The target is a putative flavodoxin from Aerococcus.

Target sequence: MKICIVYSSLRGNTEAAAFILASFLEDLGLSHQLVGADAYDYETLLEADGLAIGSYTYGNHAEIPEELLDLYEDLPDFIQANPKLKQALAVFGSGDRDYPIYAKAVDDFAEIIEKSGGHLLAARVKIDGYPDYDEEIAGLAAIAQAFLKIERENKK

Starting binder: MLLDEADLPDFLESRRGRPLHRALRYMLRQHGGDPEALARALDDRSFDSFLNAHDRVFGGDARNDPEARAALREDFVAIVRAAQ

This is the structural model for those sequences.
Amino acid sequence: MKICIVYSSLRGNTEAAAFILASFLEDLGLSHQLVGADAYDYETLLEADGLAIGSYTYGNHAEIPEELLDLYEDLPDFIQANPKLKQALAVFGSGDRDYPIYAKAVDDFAEIIEKSGGHLLAARVKIDGYPDYDEEIAGLAAIAQAFLKIERENKK
Amino acid sequence: MLLDEADLPDFLESRRGRPLHRALRYMLRQHGGDPEALARALDDRSFDSFLNAHDRVFGGDARNDPEARAALREDFVAIVRAAQ
């Protein structure tokens, strides 16, 4: 099973979460690749058996980063073209609870996944600034464990 | 070095420091276990994540102080070695 982590990060907080998720996947022996949104590669995503999307939320308008808009728009087609992803999708990302709309980009990706016939394999993970609260770290670990469960089921 | 070397092992094992410690160990493994290779490859976003953790724990404002930022970047190799 090849898991692709695609992320965008403005202040390094979503990148830190992506590295923490990758460390949990490595601990479990799961093959993975980290891809920054500025190095986005459609061919890598087309070959992925699992996809984790890390997005920060920008400003008072709670927008998805420009560098992730192509992924957001293409995600329905990727899910339809690669049905094994339907059960192998995860979303995480940083926001700031001091803003009126907290981590909405995470919700936007979760919504488009559901509308496209996909399902999150674990609860989405919203991170308030730097990822250091126990529930944030446990959420990232739960994503990694959910990927392990899928890999074990696929070997059957 | 802005961080007291005696405080660094305690910070990396603390509740607030453990996520950074995990991320640094992952990054180090991706660079052959070589702290200088990691430090040479470190982009500004990864370093900003370290500064966020540092400022959140120690109450500083290293992100907005070019001299403090440069000093922490030079200390980064020692920090990565402590994370091993």

Every structure here is a prediction, and every statement about binding is inferred from those structures rather than measured.

## Mutant 1

Q: If Arg22Leu and Asp48Pro went into the starting binder, would the complex be more or less stable?

A: About equally stable, by prediction. Arg22, in binder helix 2, forms a salt bridge with target Asp27 and lies against Ser23 and Phe24. Leucine gives up the bridge and packs on target Ile20 and Phe24. Position 48, in helix 4, only grazes the target with either side chain. Salt bridges come and go elsewhere, so gains and losses may cancel. The starting binder remains the incumbent, the best design so far.

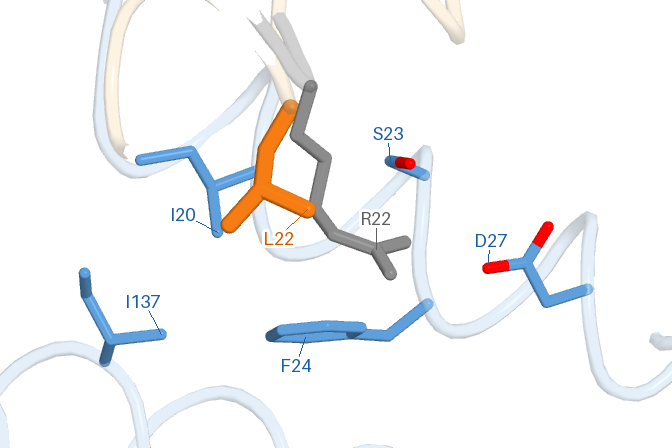
Arg22Leu near target Ile20, Ser23, Phe24 and Asp27, with the old side chain gray, the new one orange and target residues blue. Throughout, dashed lines are the polar contacts of just the one model drawn; the discussion ignores those that don't recur across predictions.

## Mutant 2

Q: Is Arg56Leu expected to enhance or reduce affinity?

A: It is expected to do neither. Arg56, in binder helix 4, hydrogen-bonds to the backbone of target Asp128 and Tyr130 and pairs with Asp132. Leucine keeps only the packing on Tyr130, which suggests that those polar contacts add little net benefit. The incumbent stays.

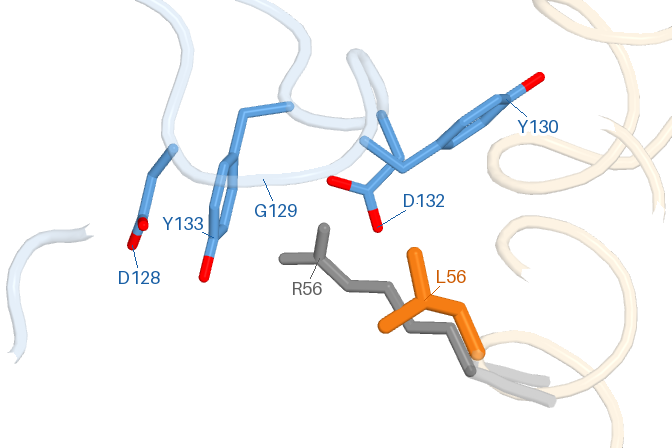
Arg56Leu beside target Asp128, Tyr130 and Asp132.

## Mutant 3

Q: How does Asn52Asp rate for its predicted effect on binding?

A: Neutral, the prediction suggests. Asn52, in binder helix 4, hydrogen-bonds to target Asn13 and the backbone of Arg11. Aspartate lacks the amide donor and makes only glancing contact. Binder Arg45 meanwhile gains a hydrogen bond to the backbone of target Ser9 and packs on Leu10, perhaps compensating. The replacement is not kept.

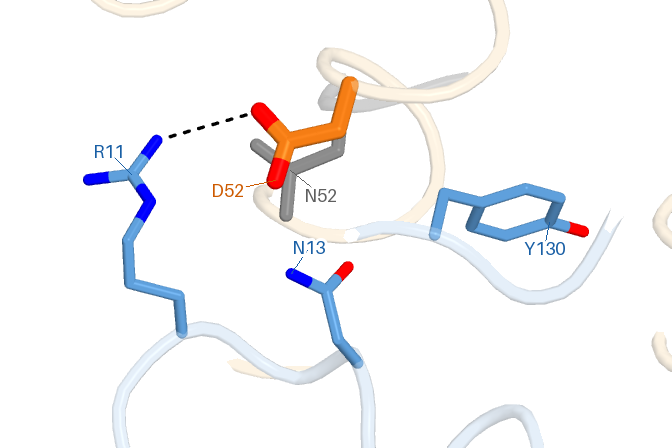
Asn52Asp with target Arg11, Asn13 and Tyr130.

## Mutant 4

Q: Is the mutant with Pro19Leu and Arg29Val predicted to bind less well than the incumbent?

A: Yes, weaker binding is predicted. In binder helix 2, Pro19 rests on target Asp132 and Ile137, while Arg29 forms a salt bridge with target Glu26. Valine cannot make such a bridge, and leucine changes the shape at position 19. The mutant's placement on the target is too uncertain to read new contacts from, and neither replacement can be singled out. Both are dropped.

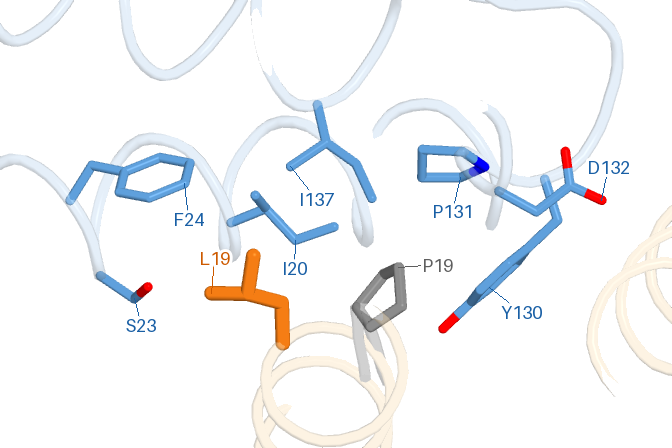
Pro19Leu with nearby target residues, including Tyr130, Asp132 and Ile137.

## Mutant 5

Q: With Arg16Val in the binder, would the complex be more or less stable?

A: More stable, as modelled. Arg16, in binder helix 2, has a salt bridge with target Asp132, whereas valine only brushes Tyr130 and Asp132. Binder Ser49 also stops packing on target Gly12. The contacts do not explain the improvement. This mutant becomes the incumbent.

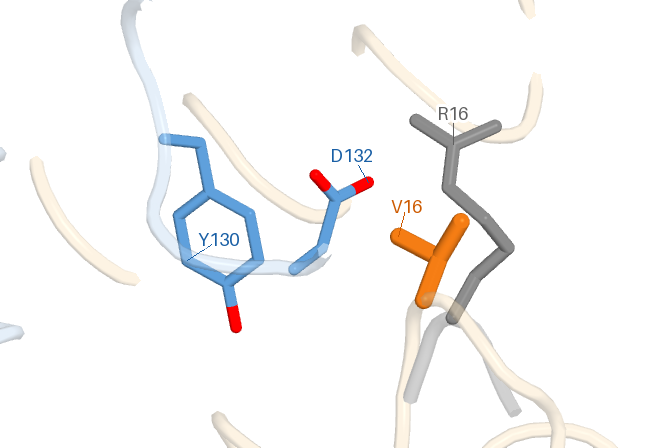
Arg16Val beside target Tyr130 and Asp132.

## Mutant 6

Q: Are Ala23Ile and Ala53Ile together expected to enhance or reduce affinity?

A: They are expected to enhance it. Ala23, in binder helix 2, hardly reaches target Phe19 and Ile20, but isoleucine packs against both and against Ala16. In helix 4, position 53 shifts from target Tyr130 to the same Ala16, and binder Val57 takes up contact with Tyr130.

The larger side chains probably bury this hydrophobic face of the target helix more fully. Binder Arg29 and Arg45 also gain salt bridges to target Asp27 and Asp38, respectively. The replacements share the credit, and both carry forward.

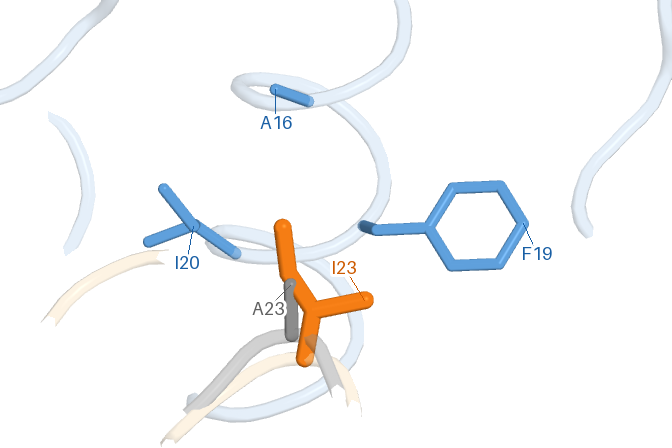
Ala23Ile facing target Ala16, Phe19 and Ile20.

## Mutant 7

Q: How does Val16Arg rate for its predicted effect on binding?

A: Beneficial, according to the prediction. Where valine scarcely meets the target, the restored arginine pairs with Asp132, and now also packs on Tyr130 and makes a backbone hydrogen bond with it. It had neither Tyr130 contact in the starting design. The isoleucines may have seated the binder so that arginine is more useful, which would explain the reversal from mutant 5. This is the new incumbent.

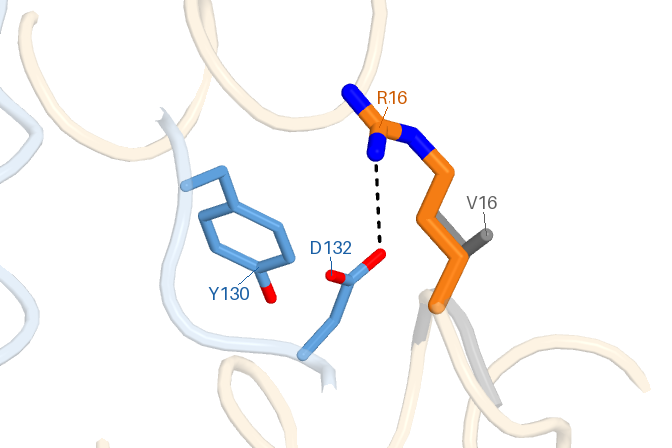
Val16Arg beside target Tyr130 and Asp132.

## Mutant 8

Q: Is the Tyr26Phe mutant expected to bind less well than the incumbent?

A: Yes, weaker binding is expected. Tyr26, in binder helix 2, lies against target Phe19, Ala22, Ser23, Glu26 and His32, and hydrogen-bonds to His32. Phenylalanine keeps all that packing and adds Leu34, but has no hydroxyl. The missing hydrogen bond is the likely cost, and tyrosine stays.

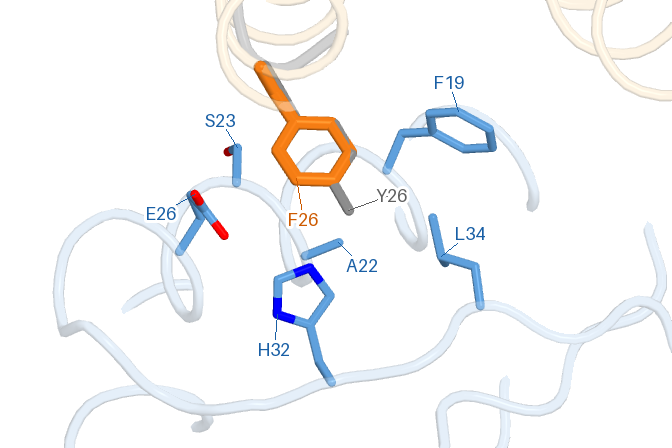
Tyr26Phe among target Phe19, Ala22, Ser23, Glu26, His32 and Leu34.

## Mutant 9

Q: If Asn52Ser and Val57Glu went into the binder, would the complex be more or less stable?

A: Less stable, by prediction. Binder Asn52 now hydrogen-bonds to target Glu15, and the shorter serine loses that bond. Val57, also in helix 4, packs on target Tyr130, whereas glutamate finds no lasting partner. Binder Arg16 loses its hold on Tyr130 too. A charge may be a poor substitute for nonpolar contact with that ring, but either replacement could be responsible. Neither is kept.

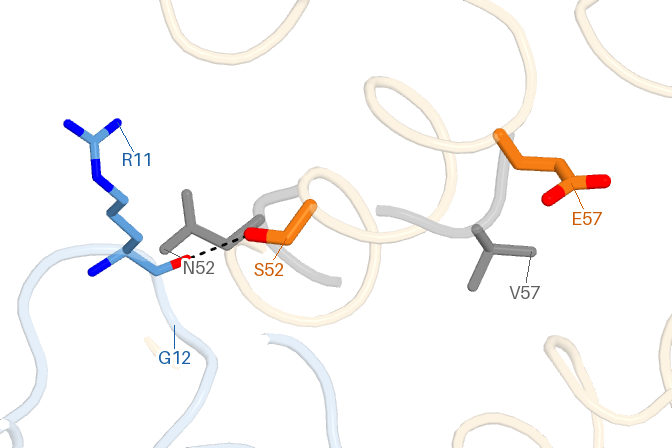
Asn52Ser and Val57Glu with target Arg11 and Gly12, the old binder superimposed on the new pose.

## Mutant 10

Q: Are Tyr26Trp and Ile53Ala together expected to enhance or reduce affinity?

A: They are expected to reduce it greatly. Tryptophan keeps much of the tyrosine's packing but loses target His32, hydrogen-bonding to Glu26 instead. Alanine at 53 leaves target Ala16 for Tyr130. Binder Arg15 also loses its salt bridge to target Asp132, and Arg16 its contacts with Tyr130. Losing the His32 bond and thinning the hydrophobic packing could both matter. The incumbent stays.

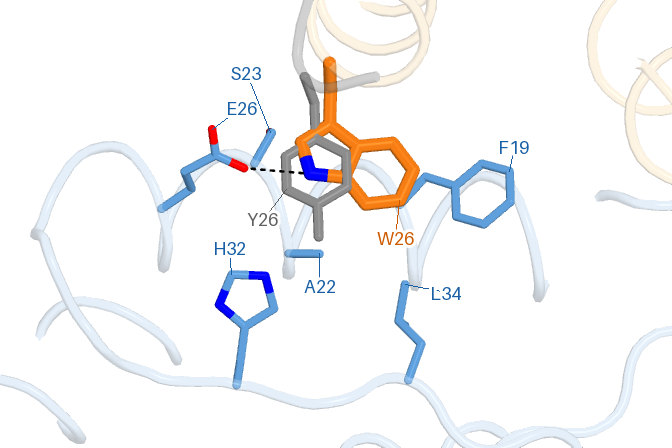
Tyr26Trp among target Phe19, Ala22, Ser23, Glu26, His32 and Leu34.

## Mutant 11

Q: How does Arg16Tyr rate for its predicted effect on binding?

A: Harmful, the prediction suggests. Tyrosine retains the backbone hydrogen bond with target Tyr130 and leans on Asp132, but loses both the salt bridge and the packing on Tyr130. In this incumbent, an aromatic ring apparently cannot stand in for a long, positively charged side chain. Arginine stays.

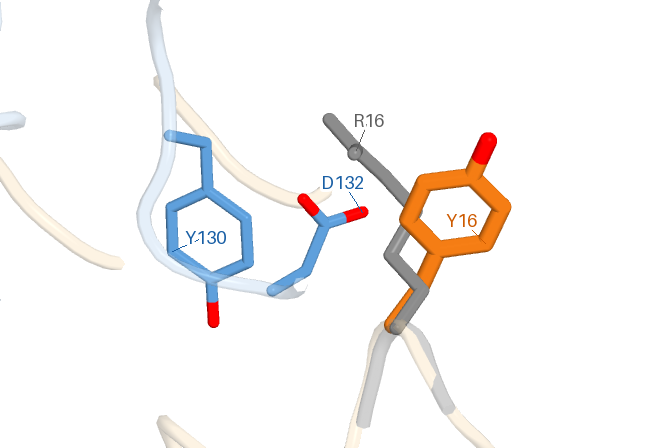
Arg16Tyr beside target Tyr130 and Asp132.

## Mutant 12

Q: Is the Arg16Ser mutant predicted to bind less well than the incumbent?

A: Yes, weaker binding is predicted. Serine keeps only the backbone hydrogen bond with target Tyr130. With the isoleucines present, valine, tyrosine and serine all trail arginine, which points to its combination of packing on Tyr130 and pairing with Asp132. The incumbent is unchanged.

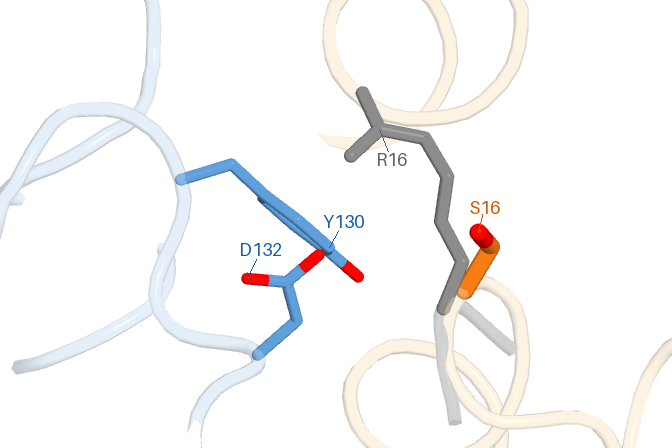
Arg16Ser beside target Tyr130 and Asp132.

## Mutant 13

Q: With Arg56Leu and Val57Ala in the binder, would the complex be more or less stable?

A: More stable, as modelled. Binder Arg56 now hydrogen-bonds to the backbone of target Arg11, which puts like charges close together. Leucine removes that pairing while still packing on target Gly12, Asn13 and Tyr130. Alanine at 57 retains only slight contact with Tyr130.

Relief of repulsion is a plausible reason, although binder Arg63 now approaches Arg11. Arg56Leu alone made no clear difference in mutant 2, but the arginine had other partners there, so the gain cannot be assigned to either replacement. Both enter the incumbent.

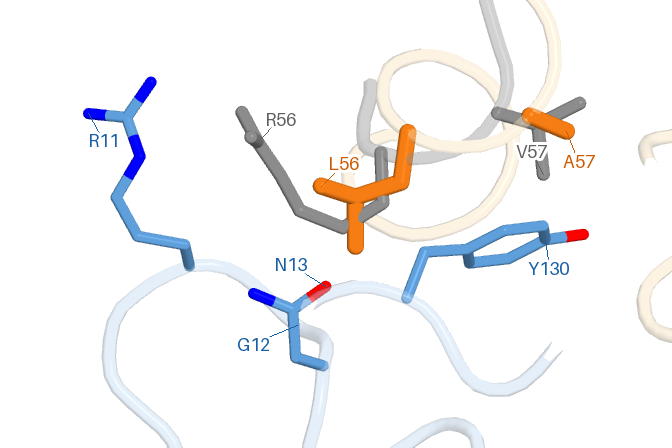
Arg56Leu and Val57Ala with target Arg11, Gly12, Asn13 and Tyr130.

## Mutant 14

Q: Are Ser49Asp and Ala57Leu together expected to enhance or reduce affinity?

A: They are expected to reduce it sharply. Ser49, in binder helix 4, hydrogen-bonds to target Glu15, and aspartate sets a negative charge beside that carboxylate instead. Leucine at 57 packs on target Tyr130, but binder Ile53 loses contact with target Phe19. Repulsion is the readiest explanation, though the leucine may contribute. Both are dropped.

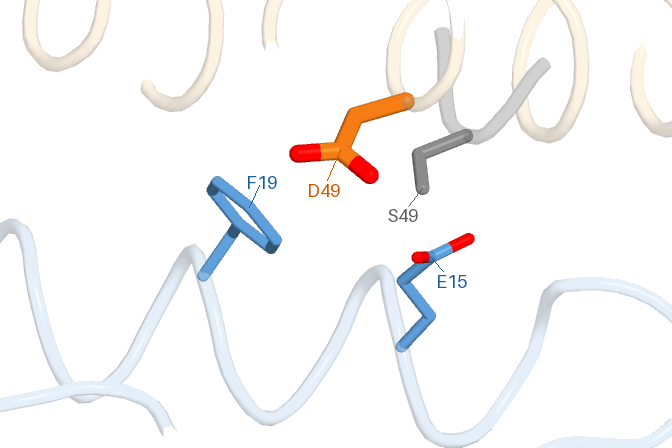
Ser49Asp near target Glu15 and Phe19.

## Mutant 15

Q: How do Leu20Ala and Ala57Gln together rate for their predicted effect on binding?

A: Very harmful, according to the prediction. Position 20, in binder helix 2, keeps its backbone hydrogen bond with target Tyr130, and glutamine at 57 makes no consistent contact. Further off, binder Ile53 comes away from target Ala16 and Phe19, and Arg16 loses its hydrogen bond to Tyr130. Leu20 may support the arrangement of the binder's helices, or glutamine may disturb it; the local contacts do not settle which. The incumbent stays.

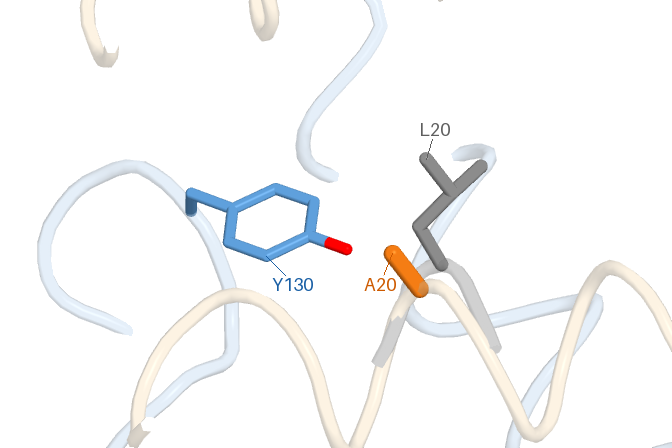
Leu20Ala beside target Tyr130.

## Mutant 16

Q: Is the Arg15Tyr mutant expected to bind less well than the incumbent?

A: Yes, far weaker binding is expected. Arg15, in binder helix 2, packs on target Asp132 and Tyr133 and forms a salt bridge with Asp132. Tyrosine makes no sustained contact with the target. So large a loss from a lone replacement suggests that this arginine is an anchor, and it is retained.

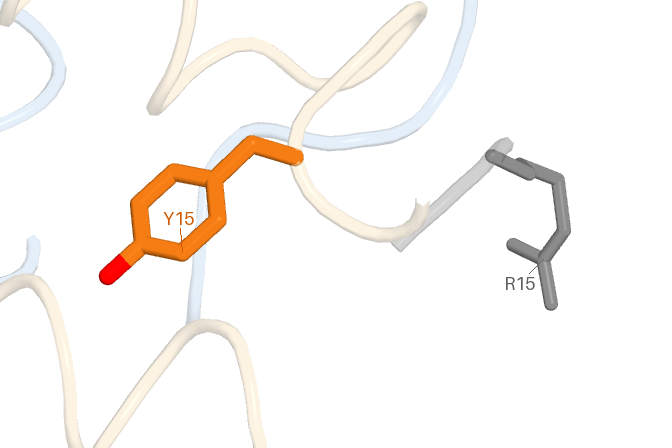
Arg15Tyr, with the old binder superimposed on the new pose and no target residue near enough to draw.

## Mutant 17

Q: If Arg63Leu went into the binder, would the complex be more or less stable?

A: Less stable, by prediction. Arg63, in a binder loop, lies near the like-charged target Arg11, while leucine has no regular contact with the target. Removing that repulsion might seem helpful, and the contacts do not account for the loss. Arginine stays.

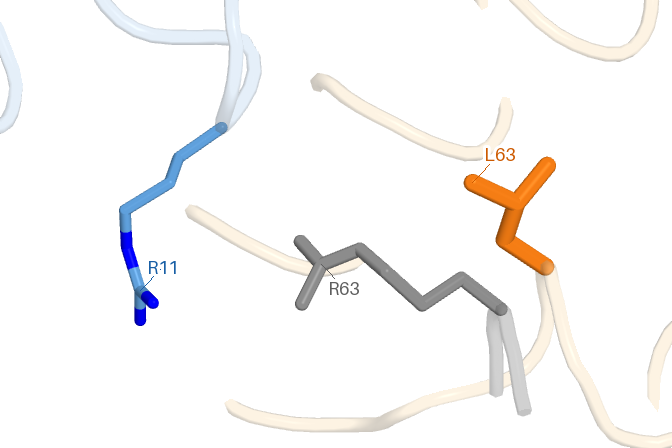
Arg63Leu near target Arg11.

## What this target wants

The best design is mutant 13, which is predicted to bind far better than the start. It carries Ala23Ile, Ala53Ile, Arg56Leu and Val57Ala, with Arg16 restored, and its interface is modelled with confidence.

Final binder: MLLDEADLPDFLESRRGRPLHRILRYMLRQHGGDPEALARALDDRSFDSFLNIHDLAFGGDARNDPEARAALREDFVAIVRAAQ

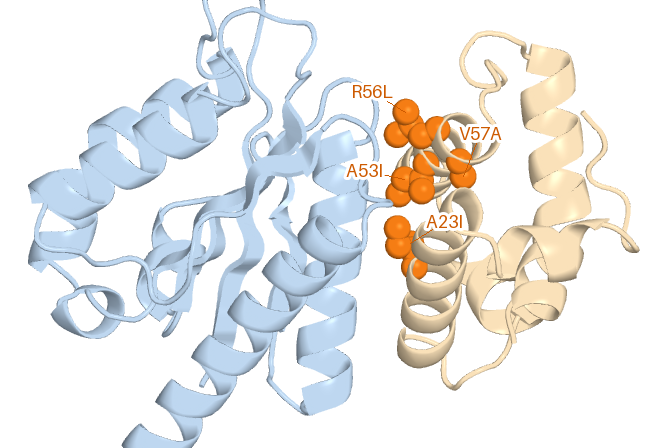
The final complex, with the target pale blue, the binder pale orange and side chains that differ from the start as orange spheres.

The predictions favor a binder that covers the hydrophobic patch formed by target Ala16, Phe19 and Ile20, here with isoleucines at binder positions 23 and 53. Beside them, position 26 prefers tyrosine, whose ring packs along the target helix while its hydroxyl reaches His32. At the target loop bearing Tyr130 and Asp132, they favor arginine at binder position 15 and, once the isoleucines are in place, at 16. In helix 4, the preferred combination is a small neutral hydrogen-bonder at 49 facing target Glu15, with leucine at 56 and alanine at 57 near target Tyr130.

The predictions argue against removing the hydroxyl of binder Tyr26 or replacing Arg15, Arg16 or Arg63 with the uncharged residues tried. More tentatively, since these replacements came in pairs, they discourage an acid beside target Glu15, long polar side chains at binder position 57, and alanine at 20 or 53.